Mutating a nanobody against a bacterial protein-tyrosine-phosphatase

The target was a bacterial protein-tyrosine-phosphatase with this sequence: MCRSPFAAGLLRPWLSGRGVRVDSAGFLGPGRRSPPEAVAAAARYDIDLSAHRSELLTAHGARAADLIVVMDAAQRRQVCDRFGRSERDVLVLGDVDPEPGEGRTIRDPVSQPLAVFEEAYARIERCARELERAIG

The starting nanobody, numbered sequentially rather than by an antibody scheme, was: EVQLVESGGGLVQTGGSLRLSCTASGSLSRLYEAGWYRQVPGTQYELVAGILSSGYTDYEDSVKGRFTISRDNAKNTLYLQMNSLKPEDTGMYYCAGLDRYTSIPSWGQGTQVTVSS

This is the structural model for those sequences.
Amino acid sequence: MCRSPFAAGLLRPWLSGRGVRVDSAGFLGPGRRSPPEAVAAAARYDIDLSAHRSELLTAHGARAADLIVVMDAAQRRQVCDRFGRSERDVLVLGDVDPEPGEGRTIRDPVSQPLAVFEEAYARIERCARELERAIG
Amino acid sequence: EVQLVESGGGLVQTGGSLRLSCTASGSLSRLYEAGWYRQVPGTQYELVAGILSSGYTDYEDSVKGRFTISRDNAKNTLYLQMNSLKPEDTGMYYCAGLDRYTSIPSWGQGTQVTVSS
Repeated sequence: MCRSPFAAGLLRPWLSGRGVRVDSAGFLGPGRRSPPEAVAAAARYDIDLSAHRSELLTAHGARAADLIVVMDAAQRRQVCDRFGRSERDVLVLGDVDPEPGEGRTIRDPVSQPLAVFEEAYARIERCARELERAIG
Repeated sequence: EVQLVESGGGLVQTGGSLRLSCTASGSLSRLYEAGWYRQVPGTQYELVAGILSSGYTDYEDSVKGRFTISRDNAKNTLYLQMNSLKPEDTGMYYCAGLDRYTSIPSWGQGTQVTVSS
């Protein structure tokens, strides 16, 4: 709800000219709006999450994707266990971070102050740029 | 895995009120994206109301001003107060949440709400 919509917002315009479709989804039912802190943090990157509504990751969507990008190892396990995807088709975004010492998990800022959202989003942008280069 | 059990559904007349309860077997605070969903026959599930541990609430447009979601972490209970009920509110209501650490969703069994004309 907070991390993947922002990442998709960054990547979608970067990759659309290359024929790559970028979507975001979660593990719980659709329709949730982004919290105010996420909207504020994303706006600093010119990404408007105020109209965003969450989408549920379906079995069809999970099988149709060429690559599934997640924010931590627990999400990777869920994708693999629930939808039968190979671990090599599921990327933990933090693993591509060029900056050392942060570990693989991108911290979930939900229910935290704006500064925590800003920190998480700066890391997501950094990782998303590396992913965009690798896809290129 | 957190188990969720709903109660409080039933038959009510248009304009009436119901209070749904959802009791968690573990700590309710472990579930982020906690909320109430409903399924109207022939449709997909839709969000009715969501609540975050920060207190941020989110409502489907058709229920704003009529429904109130709340949480009591000491009682491990999520509530949905439903006022000014309409026939279109009829459906099966589910409590659900997403485990903050495992990303495993939990759903209750559902409680039927039927609003008669």

Every structure and effect came from a computer model's prediction of the interface, and nothing was measured in the laboratory.

1. Glu33Met, in the binder's CDR1, ranked worse than the starting design. The glutamate had rested against target Met1 and Arg32 and made a backbone hydrogen bond to that arginine. Methionine preserved these contacts and also reached target Leu28, but it removed a negative charge from beside a positive residue. The extra nonpolar contact probably did not make up for the lost attraction, and the glutamate stayed.

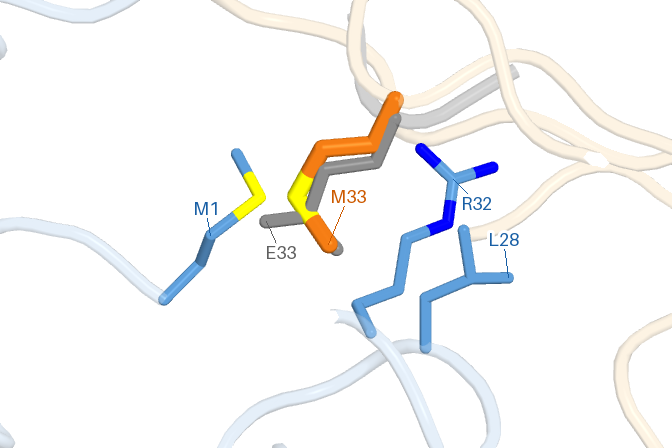
Glu33Met is shown with target Met1, Leu28 and Arg32, with the old side chain in gray, the new one in orange and the target's residues in blue. In every panel, a dashed line is a polar contact in that particular model; only those that persist from model to model count as bonds in the text.

2. Gly50Leu/Ser103Leu was predicted to be very harmful. In the starting design, binder Gly50 in CDR2 only grazed target Arg32, while binder Ser103 in CDR3 lay against target Phe27 and made a backbone hydrogen bond to target Gln78. The variant could not be placed reliably on the target, so its contacts were unknown. A leucine may not have fitted where glycine had sat, but either mutation could have been responsible, and both were dropped.

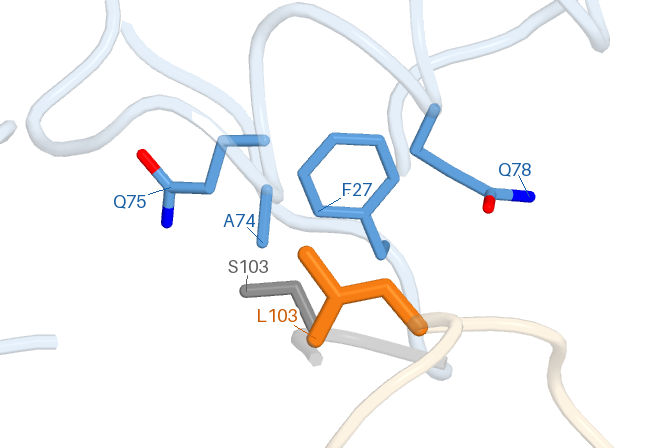
Ser103Leu is shown with target Phe27, Ala74, Gln75 and Gln78.

3. With Tyr56Ser/Ile104Val, the modelled interaction became much weaker than in the starting design. Binder Tyr56 in CDR2 had leaned on target Pro35 and Pro36, and binder Ile104 in CDR3 on target Gln78. Both side chains shrank, and no dependable bound arrangement emerged. Aromatic rings stack well on proline, which made the loss of the tyrosine a plausible cause, although this variant did not separate the mutations.

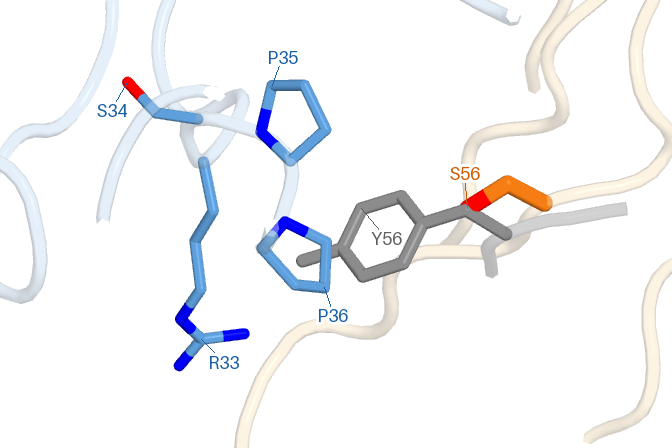
Tyr56Ser is shown with target Arg33, Ser34, Pro35 and Pro36.

4. Glu33Thr was predicted to diminish binding. The threonine still touched target Met1 and formed a hydrogen bond to target Arg32, but the earlier packing and backbone bond with that arginine were gone. Elsewhere, binder Ser53 lost its backbone bond to target Ser111, and binder Leu98 lost contact with target Phe27. A long nonpolar residue and a short polar one had now both fallen short of glutamate, suggesting that its charge mattered. The starting design remained the best design so far.

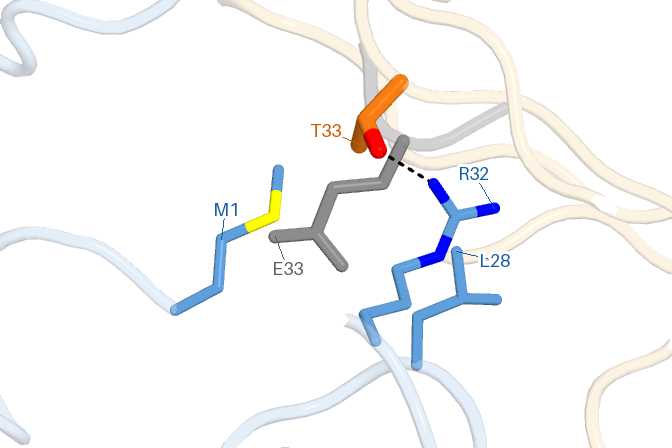
Glu33Thr is shown with target Met1, Leu28 and Arg32.

5. With Tyr56Phe/Ser103Tyr, the modelled interaction got stronger. Binder Phe56 kept a ring against target Pro35 and Pro36 and also met target Ser34. Binder Tyr103 retained the serine's contact with target Phe27 and its backbone bond to target Gln78. It additionally settled against target Asp72, Ala74, Gln75 and Gln78 and formed hydrogen bonds to target Arg3 and Asp72. A broad ring tipped with a hydroxyl seemed to suit this partly polar patch, reaching groups too distant for serine. The share due to each mutation was unknown, and both were carried forward in the new best design so far.

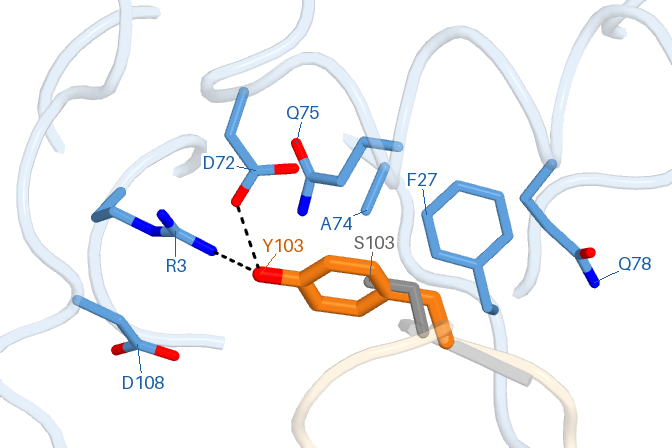
Ser103Tyr is shown with target Arg3, Phe27, Asp72, Ala74, Gln75, Gln78 and Asp108.

6. Tyr103Ile/Pro105Tyr ranked far worse than the best design so far, and its position on the target was uncertain. Isoleucine had neither the tyrosine's ring nor a hydroxyl to offer target Arg3 and Asp72. Binder Pro105 had only brushed target Phe27, Leu28, Gln78 and Arg82, but proline restricts the backbone and may have helped to shape CDR3. Lost bonds, an altered loop or both could have explained the result, and neither mutation was kept.

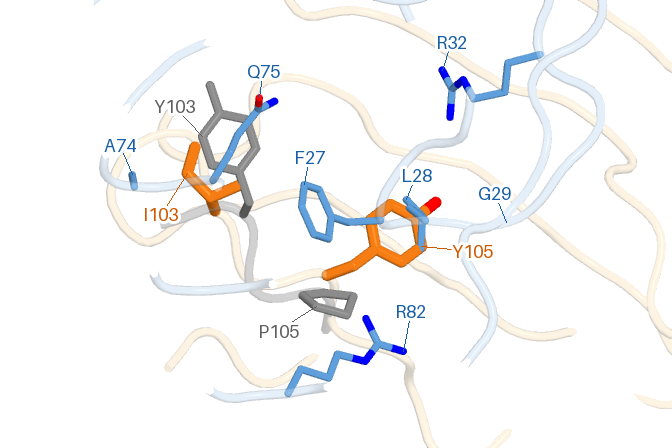
Tyr103Ile/Pro105Tyr is laid onto the earlier design's pose, with target Phe27, Leu28, Gly29, Arg32, Ala74, Gln75 and Arg82.

7. Ala34Met, in CDR1, was predicted to be harmless but no help. Alanine and methionine each made a backbone hydrogen bond to target Arg32, and a bond made through the main chain can plausibly survive a change of side chain. Binder Tyr32 gained a hydrogen bond to target Asp108 without noticeably moving the ranking. The alanine was retained.

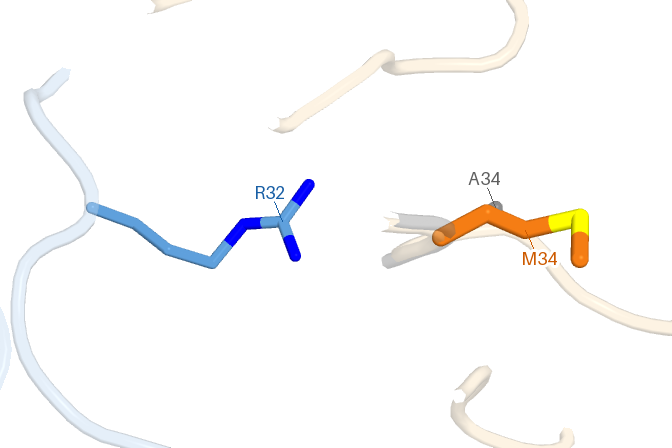
Ala34Met is shown with target Arg32.

8. Ser54Val, in CDR2, weakened the modelled interaction. Valine still lay against target Ser111 but lacked the backbone hydrogen bond that serine had made to it. Binder Leu47 also lost contact with target Gly31, while binder Tyr32 gained contacts with target Met1 and Asp108, including a hydrogen bond to the aspartate. The larger, branched side chain may have been a poor fit where the loop approached the target, and it was not adopted.

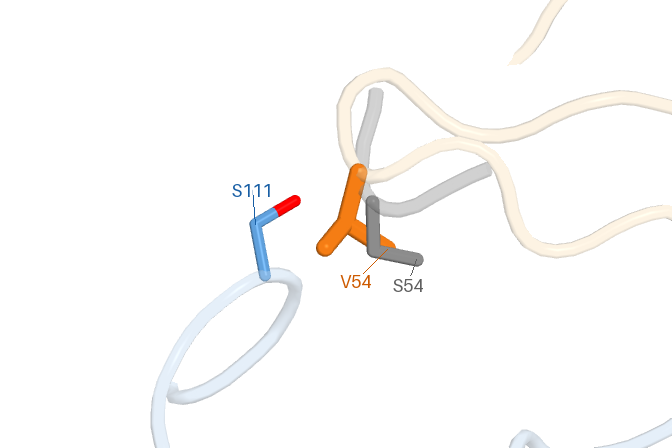
Ser54Val is shown with target Ser111.

9. Glu33Arg/Phe56Leu was predicted to diminish binding sharply, and it gave no trustworthy model of the complex. In the best design so far, binder Glu33 rested on target Met1, and binder Phe56 covered target Ser34, Pro35 and Pro36. The new arginine would have put a positive charge near target Arg32, while leucine took the flat ring away from the prolines. Both explanations agreed with earlier variants, but they could not be told apart here. The pair was discarded.

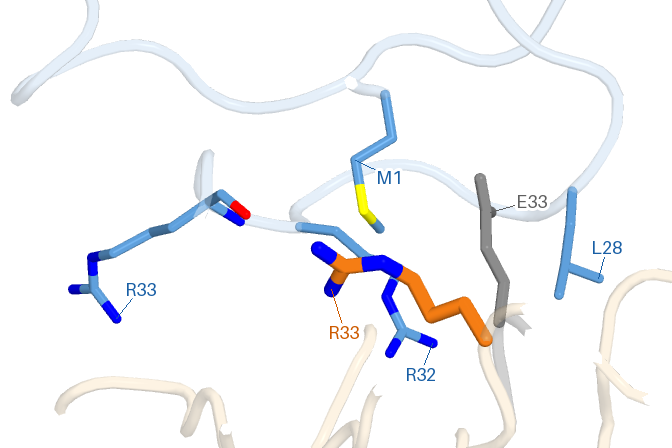
Glu33Arg is laid onto the earlier design's pose, with target Met1, Leu28, Arg32 and Arg33.

10. Tyr32Ser, in CDR1, was predicted to boost binding. The tyrosine had pressed against target Val110, which serine scarcely reached, and the gains appeared at other positions. Binder Glu33 acquired a salt bridge with target Arg32 and a contact with target Leu28, and binder Tyr37 formed a hydrogen bond to the backbone of target Gly29. Removing the bulky ring may have let these residues settle more favorably against the target's loop. The serine joined Phe56 and Tyr103 in the best design so far.

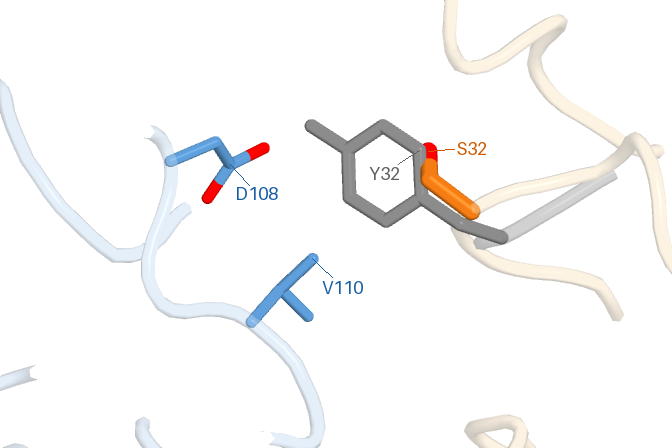
Tyr32Ser is shown with target Asp108 and Val110.

11. Pro105Leu ranked far worse, with no reliable placement on the target. The binder's proline had only skimmed target Phe27, Leu28, Gln78 and Arg82, so lost contacts hardly accounted for so large a drop. Both variants that replaced it had fared very badly, and this one isolated the position. Proline probably held CDR3 in a useful shape or occupied a space too tight for leucine or tyrosine, and it remained in place.

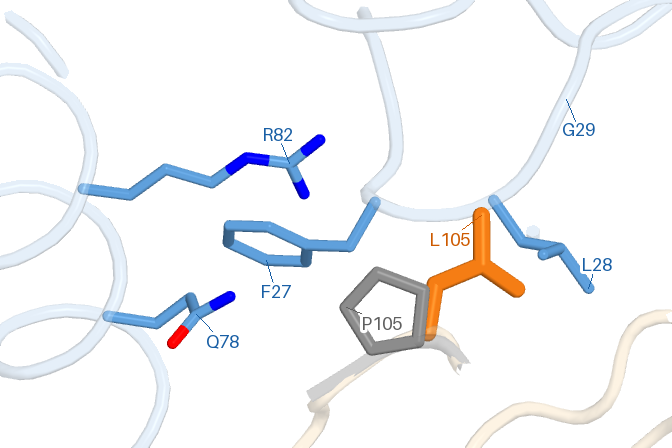
Pro105Leu is laid onto the earlier design's pose, with target Phe27, Leu28, Gly29, Gln78 and Arg82.

12. Leu28Ile, in the binder's CDR1, left the modelled interaction essentially unchanged. Neither side chain made a lasting contact with the target, so an exchange between nonpolar residues of equal size presumably had little to disturb. The binder kept its leucine.

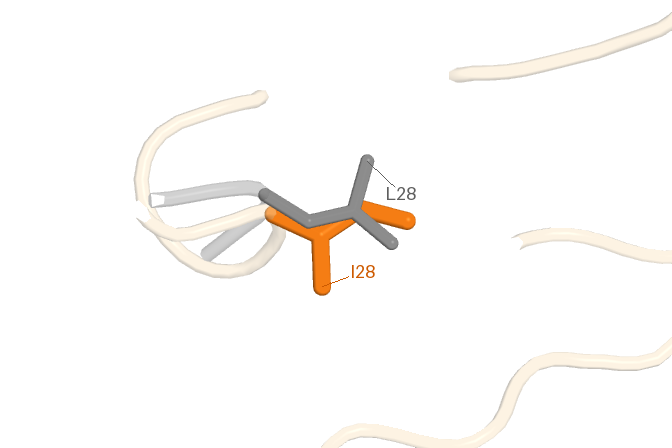
The binder's Leu28Ile is shown, with no target residue near enough to be drawn.

13. Ser54Glu was predicted to be harmful. Like serine, the glutamate touched target Ser111 and made a backbone hydrogen bond to it, so the contacts did not explain the decline. Together with the valine variant, it suggested that preserving this bond was not enough and that the position preferred a small side chain. The serine stayed.

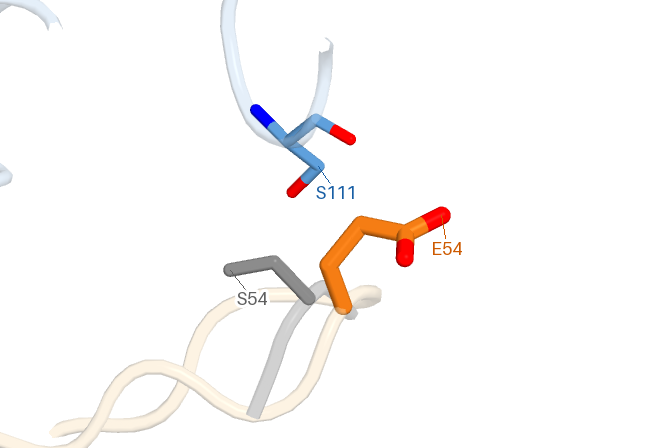
Ser54Glu is shown with target Ser111.

14. Ile104Val, this time alone, ranked about level with the best design so far. The binder's isoleucine by now made only glancing contact with target Gln78, and valine did the same. This pointed toward Tyr56Ser as the main cause of the drop in variant 3, although the surrounding design had changed since then. The valine was not carried forward.

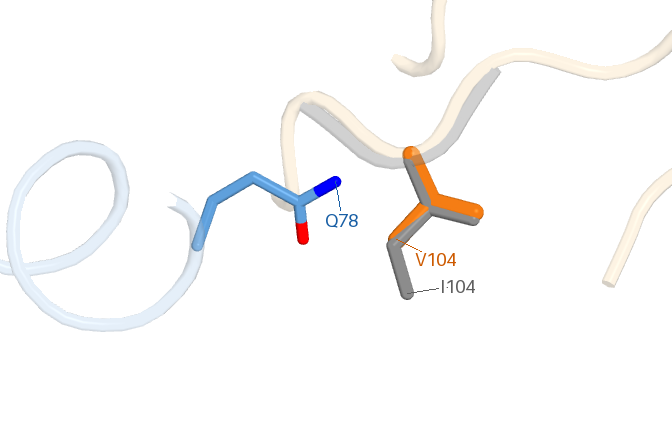
Ile104Val is shown with target Gln78.

15. Ser29Phe, in CDR1, was predicted to be helpful. Neither serine nor phenylalanine touched the target consistently, so direct contacts offered no explanation. The ring might have steadied the loop by packing within the nanobody, but that was conjecture. The mutation became part of the best design so far.

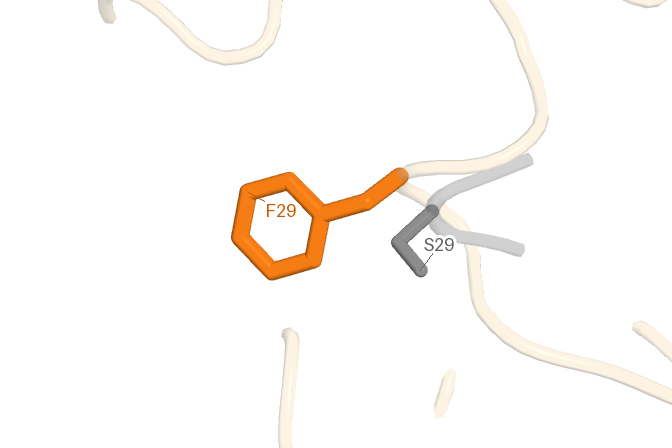
Ser29Phe is shown, with no target residue near enough to be drawn.

16. After Ser53His, in CDR2, the modelled interaction was weaker. The binder's serine had been hydrogen-bonded to target Ser111 through both backbone and side chain. Histidine kept the backbone bond but replaced the side-chain bond with simple packing. A short hydroxyl probably met the target at a distance and angle that the larger ring could not reproduce, and serine was retained.

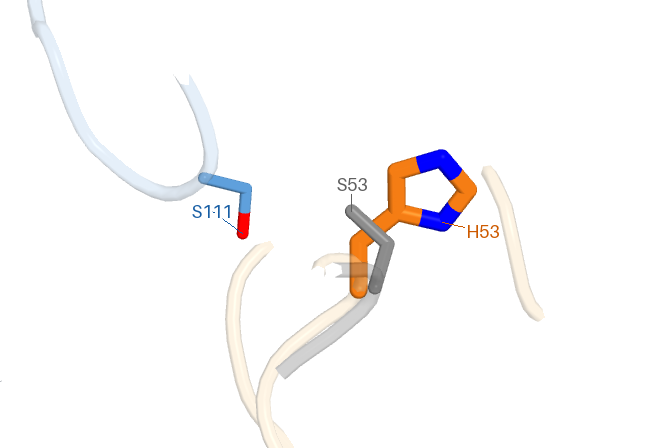
Ser53His is shown with target Ser111.

17. Gly97Val, in CDR3, ranked worse than the best design so far. Glycine and valine both made only marginal contact with target Leu28, which left the difference unexplained. Glycine allows backbone angles and close packing that a branched residue resists, so the cost may have arisen within the binder. The mutation was set aside.

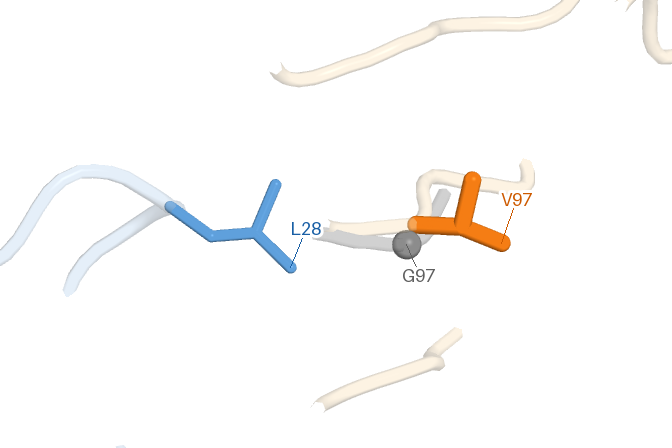
Gly97Val is shown with target Leu28.

18. Ile104Thr was predicted to be neutral and was not kept. Threonine, like isoleucine and valine before it, just grazed target Gln78. With so little contact, it apparently mattered little whether this branched side chain was polar or nonpolar.

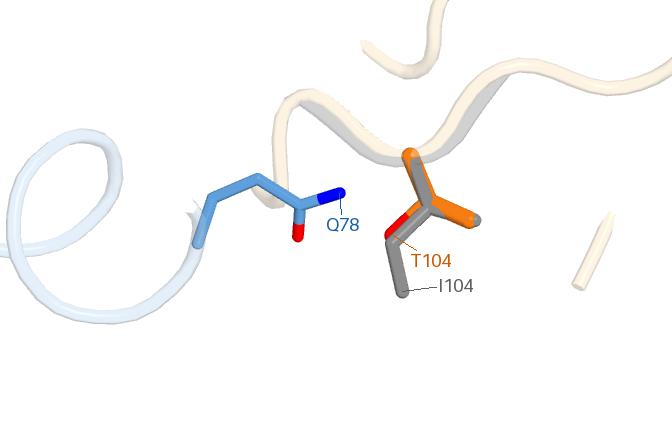
Ile104Thr is shown with target Gln78.

The best design overall carried Ser29Phe/Tyr32Ser/Tyr56Phe/Ser103Tyr. It ranked far better than the starting design, and its interface was predicted with confidence.

Its sequence was: EVQLVESGGGLVQTGGSLRLSCTASGSLFRLSEAGWYRQVPGTQYELVAGILSSGFTDYEDSVKGRFTISRDNAKNTLYLQMNSLKPEDTGMYYCAGLDRYTYIPSWGQGTQVTVSS

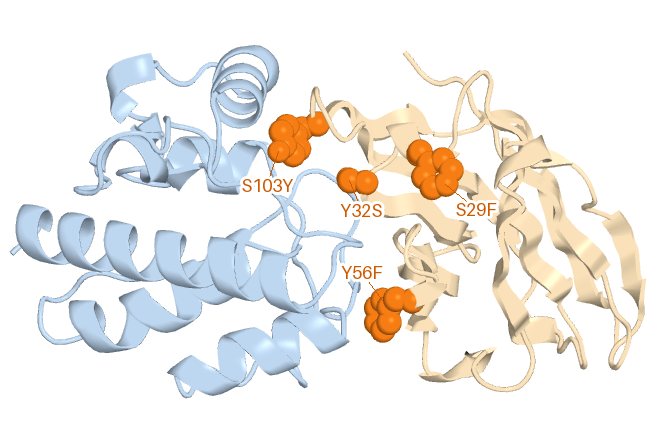
The whole final complex is shown with the target in pale blue, the binder in pale orange and the side chains of Ser29Phe/Tyr32Ser/Tyr56Phe/Ser103Tyr as orange spheres.

Taken together, the predictions favored a binder with aromatic side chains at positions 56 and 103: phenylalanine against target Pro35 and Pro36, and tyrosine beside target Phe27, where it could bond to target Arg3 and Asp72. These arrived together, so their benefit belonged to the pair. The target's arginines were met by acidic residues, with binder Glu33 at target Arg32 and binder Asp58 and Asp61 at target Arg33. Facing target Ser111, small serines were preferred at binder positions 53 and 54. Binder Tyr37, Leu47, Leu52, Leu98 and Trp107 supplied further packing, although they, like the aspartates, were never varied.

The predictions also favored serine over tyrosine at binder position 32 and, for unclear reasons, phenylalanine at 29, while positions 28, 34 and 104 tolerated the substitutions tried. They argued against removing the binder's negative charge at 33, enlarging Ser53 or Ser54, and replacing Gly97 or Pro105, however slight the contacts of that glycine and proline appeared. On the less certain evidence of paired mutations, they also argued against adding bulk at Gly50 or giving up the ring at 56 or 103.